User: The target is a helix-turn-helix DNA binding domain protein.

Target sequence: MGTYMGGAMSVAELDDFARSGRATEVADWVIALNLKPHTHVLYMRMCRIARIEDREGIRLTLTREEADNLSRGDGSEALNELLGVGAITKVAAYRSGKVRFQIEIYPPEVRSLMGEYRQAAGMPVVSYT

Starting minibinder: MSRMEILSILFPRFRRIYRRLIRILARILKSNDPDDIRKYRRLRPKLRNVKREIYDAIDRLDDEDDQ

Backbone model:
């Protein structure tokens, strides 16, 4: 992608910011939230473990004990914070006590902002939902 | 200093830089000001550097857990 002379951001620059939470990386918008440290730690370690499941998303399955160990604290509290801000969503709960989560990598407010910029600039609009 | 203490410093630092970048982007979208584009280009790498420090601290937690 080429660099514009002086006056406009490139598509590559806008995409870089909007996608700064690629499949194997921690989403920047989640790191930027005001969460408890053990919640951030849990999220980052979840992102490291999670698998890309084709068209289903980025997913992993955890027990309560695994969440406690990964967070270095109260795993249930950390998961509830992540669920509450939309950084993860619950996909399934099993009778074994395991819970399957999907990691949400696209920032809601940045998605809206980038969509407006691309539309105004005549660029293709990318869905981030 | 423990790894959790380091992370407790790095997360707020990341948040401050991230919020500045969002404000700069909002201004760029309104006015396309070249000065704001230059500020973005200077500040964006700093965010990546803090993220790298956070990853390094997480790696050290992983090492401690493997002990």
């Amino acid at each position: 992608m080429g660099t514009y002379m002086g006056g406009a951001m490139s598509v590559a620059e806008l995409d870089d910011f909007a996608r700064s939470g690629r499949a194997t990386e921690v989403a920047d918008w989640v790191i930027a939230l005001n969460l408890k440290p053990h919640t951030h730690v849990l999220y980052m370690r979840m992102c490291r473990i999670a698998r890309i499941e084709d068209r289903e998303g980025i997913r992993l399955t955890l027990t309560r004990e695994e969440a406690d160990n990964l967070s270095r604290g109260d795993g249930s509290e950390a998961l509830n914070e992540l669920l509450g801000v939309g950084a993860i969503t619950k996909v399934a709960a099993y009778r074994s006590g395991k819970v399957r989560f999907q990691i949400e990598i696209y920032p809601p407010e940045v998605r809206s902002l980038m969509g407006e910029y691309r539309q105004a600039a005549g660029m293709p609009v990318v869905s981030y939902t | 200093m423990s790894r959790m203490e380091i992370l407790s410093i790095l997360f707020p630092r990341f948040r401050r830089i991230y919020r500045r970048l969002i404000r700069i982007l909002a201004r760029i979208l309104k006015s396309n000001d070249p000065d704001d584009i230059r500020k973005y280009r200077r500040l964006r790498p700093k965010l990546r550097n803090v993220k790298r420090e956070i990853y390094d601290a997480i790696d050290r937690l992983d090492d401690e857990d493997d002990q």

All structures and binding outcomes here are computed, not measured. What happens with the binder replacements L25->R/N32->G/R48->G/K51->G?

Reply: This variant is expected to be a much weaker binder, and has no reliable pose. Arginine puts a charge where L25 meets hydrophobic target M9 and F17, while glycines remove side chains reaching target A8, D16 and D28. Any of these could matter.

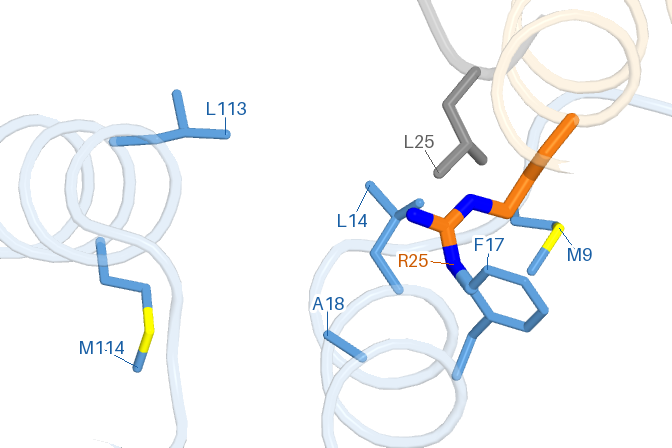
Binder L25->R near target M9 and F17, with the old side chain gray, the new one orange and target residues blue. Each close-up shows one of several predicted models, with close polar atoms joined by dashes; the description keeps to bonds found in a majority of the models.

User: And L29->I/L61->K?

Reply: A far weaker binder is expected, with no clear placement. L29 has no steady target contact, but L61 rests on target V41, where a charged lysine may fit poorly.

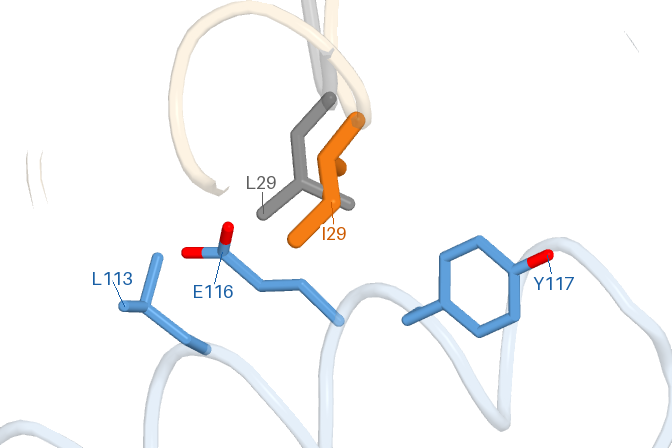
Binder L29->I near target L113, E116 and Y117.

User: What about F11->M/F14->I/P34->M/R44->Y?

Reply: Expect a much weaker binder, its pose unresolved. In the parent, F11 contacts target I31, H40 and M44, F14 covers target D28, I31 and A32, and R44 pairs with target D16. Losing the rings or the salt bridge could explain it.

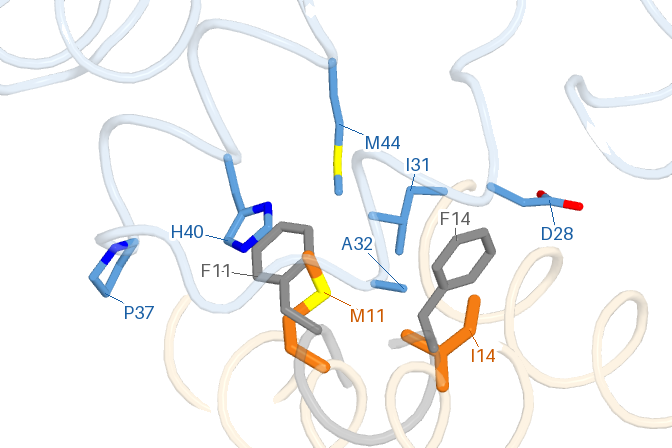
Binder F11->M/F14->I near target I31, A32 and M44.

User: How does S8->A/R13->K/Y55->Q/I58->L fare?

Reply: It is expected to be a stronger binder and becomes the parent. Alanine settles against target P37, which serine only grazes. On the binder's second helix, glutamine trades tyrosine's contacts with target V26 and M44 for hydrogen bonds to target R48. Leucine keeps target M44 and exchanges V41 for R45 and R48, while binder L61 gains target R45 and R72. Position 13 has no steady contact. A better fit around these arginines may help, but no replacement is isolated.

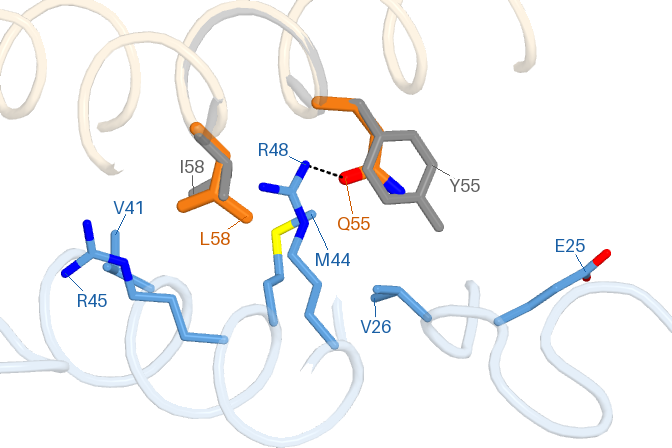
Binder Y55->Q/I58->L near target V26, M44, R45 and R48.

User: What does F11->I/F14->S/L25->E/L47->N do?

Reply: The expected result is a much weaker binder. Isoleucine loses target P37, serine only brushes target I31, and glutamate gives up packing against target M9 and F17. Asparagine's new hydrogen bond to target D28 apparently cannot repay the lost hydrophobic contact.

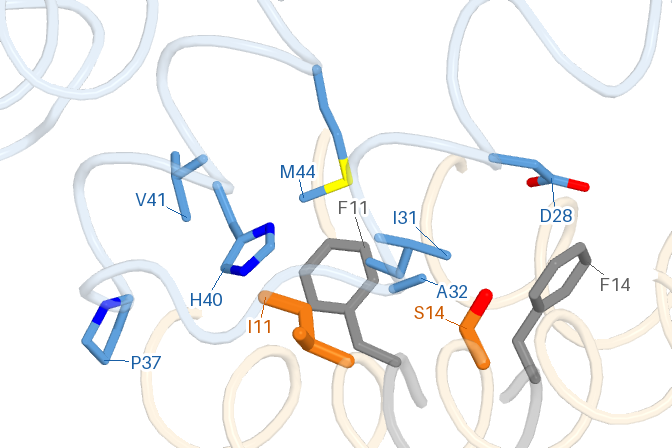
Binder F11->I/F14->S near target I31, A32 and P37.

User: And K51->G/D63->E?

Reply: A stronger binder is expected, so both replacements carry forward. Glycine gives up lysine's salt bridge to target D28, its hydrogen bond to the target V26 backbone and its packing. Neither residue at 63 holds a steady contact, so the contacts do not explain the gain.

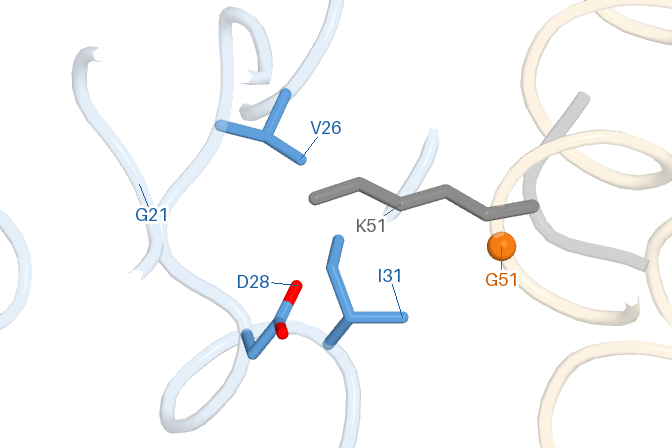
Binder K51->G near target V26, D28 and I31.

User: What about I22->E/L25->F/Q55->Y/L58->I?

Reply: This is expected to be a far weaker binder. The pose shifts, and glutamate scarcely reaches target F17, a ring better suited to isoleucine. Phenylalanine exchanges target M9 for L14. The reversions at 55 and 58 lose target R48, and binder L61 loses target R45, so both helices may contribute.

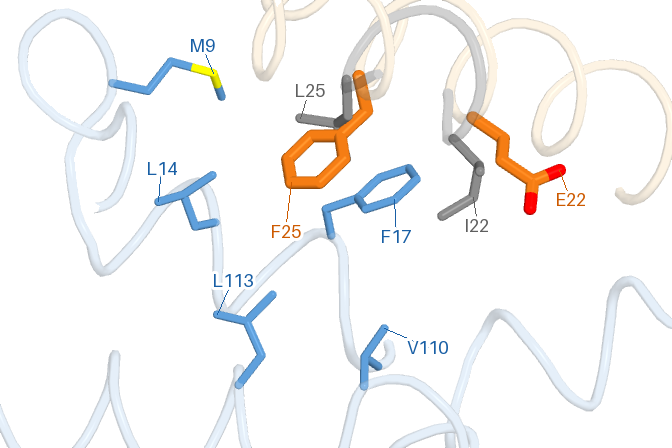
Binder I22->E/L25->F near target M9, L14 and F17.

User: How about Y18->M/I37->V/R41->K?

Reply: Expect a much weaker binder that cannot be placed reliably. The parent's Y18 spans target F17, D28, W29 and A32, I37 meets target A8 and M9, and R41 pairs with target E13. The replacements keep some hydrophobicity or charge, but perhaps lack the necessary shape.

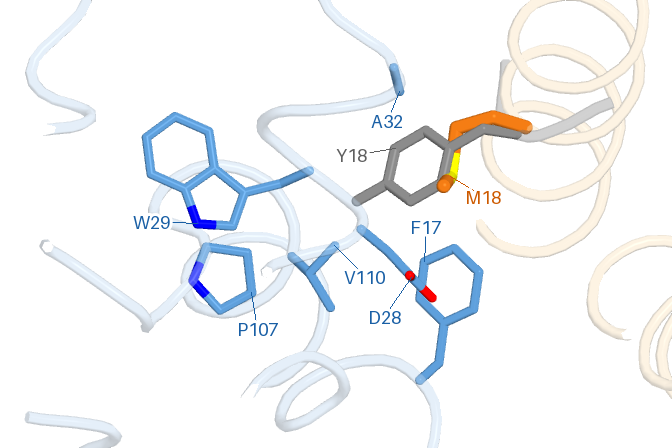
Binder Y18->M laid onto the parent's pose, near target F17, D28, W29 and A32.

User: What happens with L25->F/Q55->Y?

Reply: The pair is expected to make a much weaker binder. Phenylalanine keeps target M9 and F17 and adds L14 and L113. Tyrosine lies against target T24, E25, V26 and M44, but loses glutamine's hydrogen bonds to target R48 and the T24 backbone. Those bonds may outweigh the extra packing, or the rings may be too bulky.

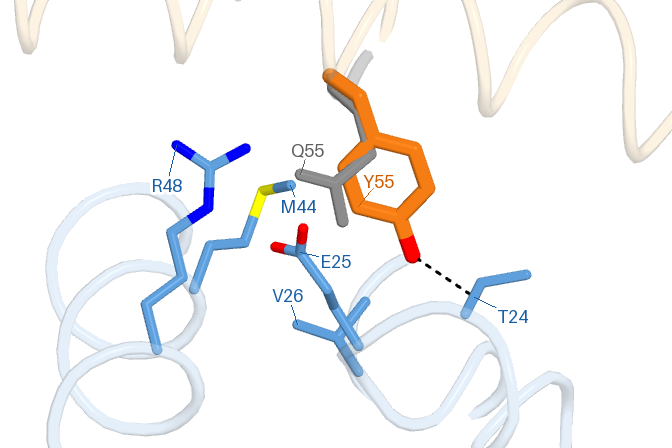
Binder Q55->Y near target T24, V26, M44 and R48.

User: And I22->E/L25->I/A26->V/Y40->P?

Reply: A far weaker binder is expected, without a dependable pose. Binder I22, L25 and Y40 all contact target F17 in the parent. Glutamate brings charge to that cluster, while proline removes a ring and may disrupt the second helix.

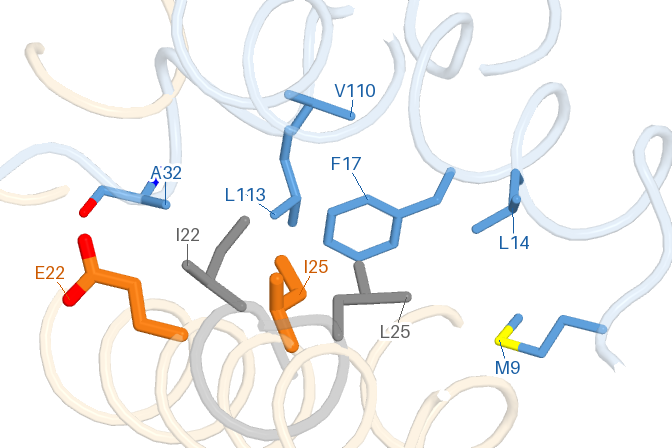
Binder I22->E/L25->I laid onto the parent's pose, near target M9, L14 and F17.

User: What does F14->H/Y18->H do?

Reply: It is expected to be a much weaker binder. H14 gains a hydrogen bond to target D28 but loses target A32, and H18 loses target W29. This surface seems to prefer larger, more hydrophobic rings.

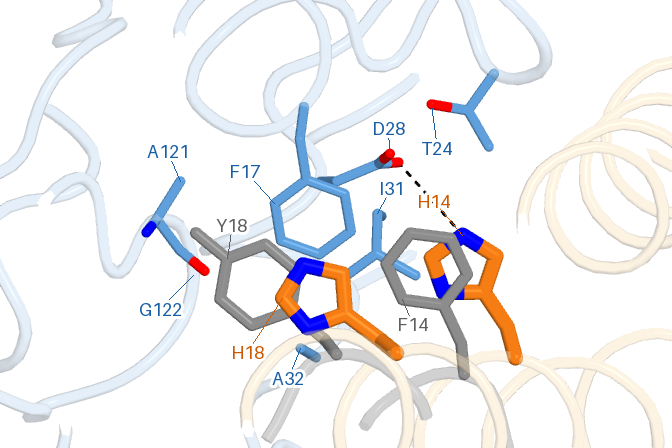
Binder F14->H/Y18->H near target F17, D28, I31 and A32.

User: How does F11->I/R15->K compare?

Reply: The expectation is a much weaker binder. Isoleucine retains target H40 and M44 but loses I31, P37 and V41, suggesting that it cannot span the site as phenylalanine does. Lysine leaves target N34 for I31 and a hydrogen bond to the L33 backbone, so it may also contribute.

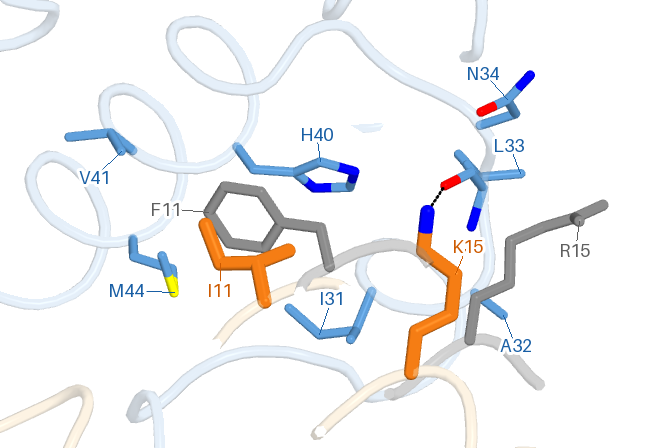
Binder F11->I/R15->K near target I31, L33, N34 and H40.

User: What about R3->N/R19->N/I22->M?

Reply: This variant is expected to be a stronger binder and is the new parent. Methionine keeps isoleucine's contact with target F17, while positions 3 and 19 have no steady contact before or after. Binder F14 gains target A23 and T24, and R15 gains a hydrogen bond to target N34. Flexible methionine may let the first helix settle better, though the asparagines could matter too.

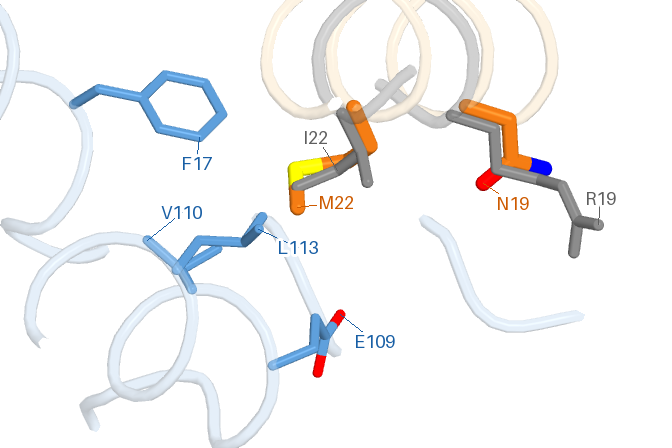
Binder R19->N/I22->M near target F17, V110 and L113.

User: And Q55->E/L58->I?

Reply: An about equally strong binder is expected, so the parent stays. Glutamate loses target T24 and M44 but has a backbone hydrogen bond to target R48. Isoleucine keeps target M44 and R48 and adds V41. The effects may be small or may cancel.

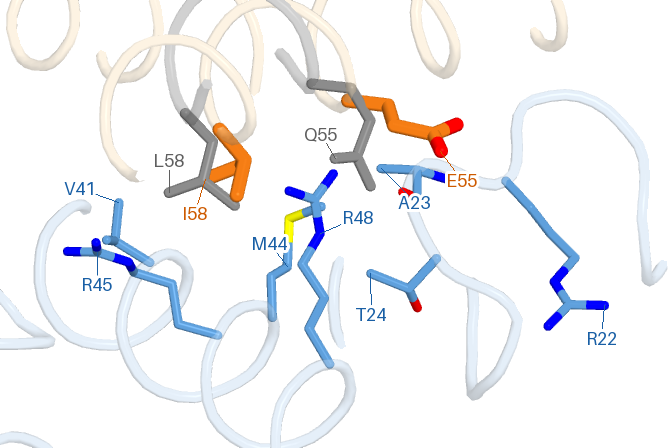
Binder Q55->E/L58->I near target T24, V41, M44 and R48.

User: How about F11->S/F14->M?

Reply: Expect a far weaker binder with no settled pose. Both parent rings touch target I31, with F11 extending to target H40 and M44 and F14 to target A23 and T24. Small, polar serine and slender methionine probably cannot cover that surface.

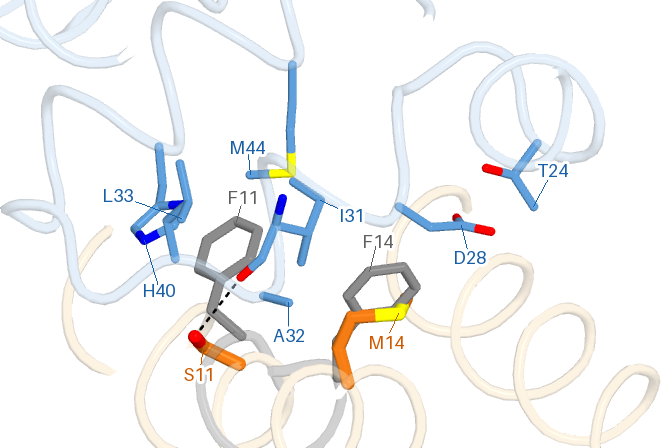
Binder F11->S/F14->M near target T24, I31, H40 and M44.

User: What happens with I37->A/R41->M/R44->I/L61->P?

Reply: It is expected to be a much weaker binder, and its placement is uncertain. Alanine shortens the side chain meeting target A8 and M9, methionine cannot form the salt bridge to target E13, and isoleucine replaces an arginine lying against target F17. Proline may distort the helix where L61 meets target R45 and R72.

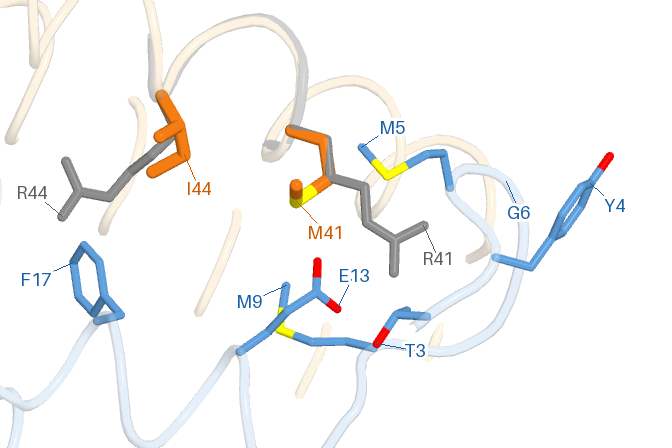
Binder R41->M/R44->I laid onto the parent's pose, near target M9, E13 and F17.

User: Which design is best overall?

Reply: The one carrying R3->N/S8->A/R13->K/R19->N/I22->M/K51->G/Y55->Q/I58->L/D63->E, which is expected to be a much stronger binder than the start and has a confidently predicted interface.

Final sequence: MSNMEILAILFPKFRRIYNRLMRILARILKSNDPDDIRKYRRLRPKLRNVGREIQDALDRLDEEDDQ

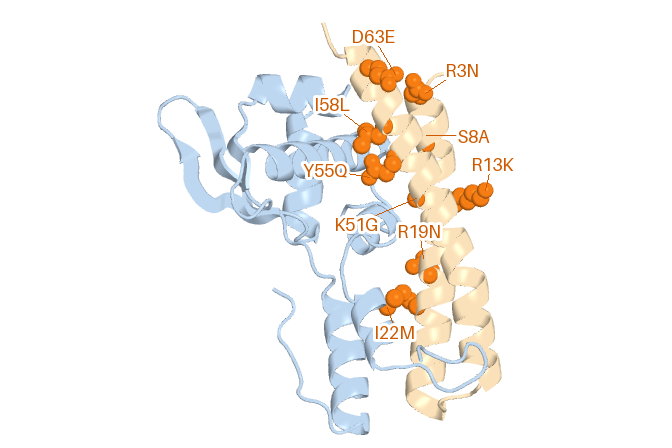
The final complex, with the target pale blue, the binder pale orange and side chains that differ from the start as orange spheres.

User: What does this target want from a binder?

Reply: The predictions favor large aromatics at binder 11, 14 and 18, covering the target surface around W29, I31, A32 and M44. They also favor hydrophobic M22, L25, I37 and Y40 around target M9 and F17, with binder R41 pairing with target E13.

Farther along the second helix, they favor glutamine or glutamate at 55 and leucine or isoleucine at 58, beside target R48. Binder L61 and acidic D59, D62, E64 and D65 meet the target's R45, R48 and R72, although those acids are never varied.

The predictions argue against shrinking the aromatics, putting charge at 22, 25 or 61, pairing F25 with Y55, and adding prolines at 40 or 61. Because the replacements come in groups, each preference remains an inference.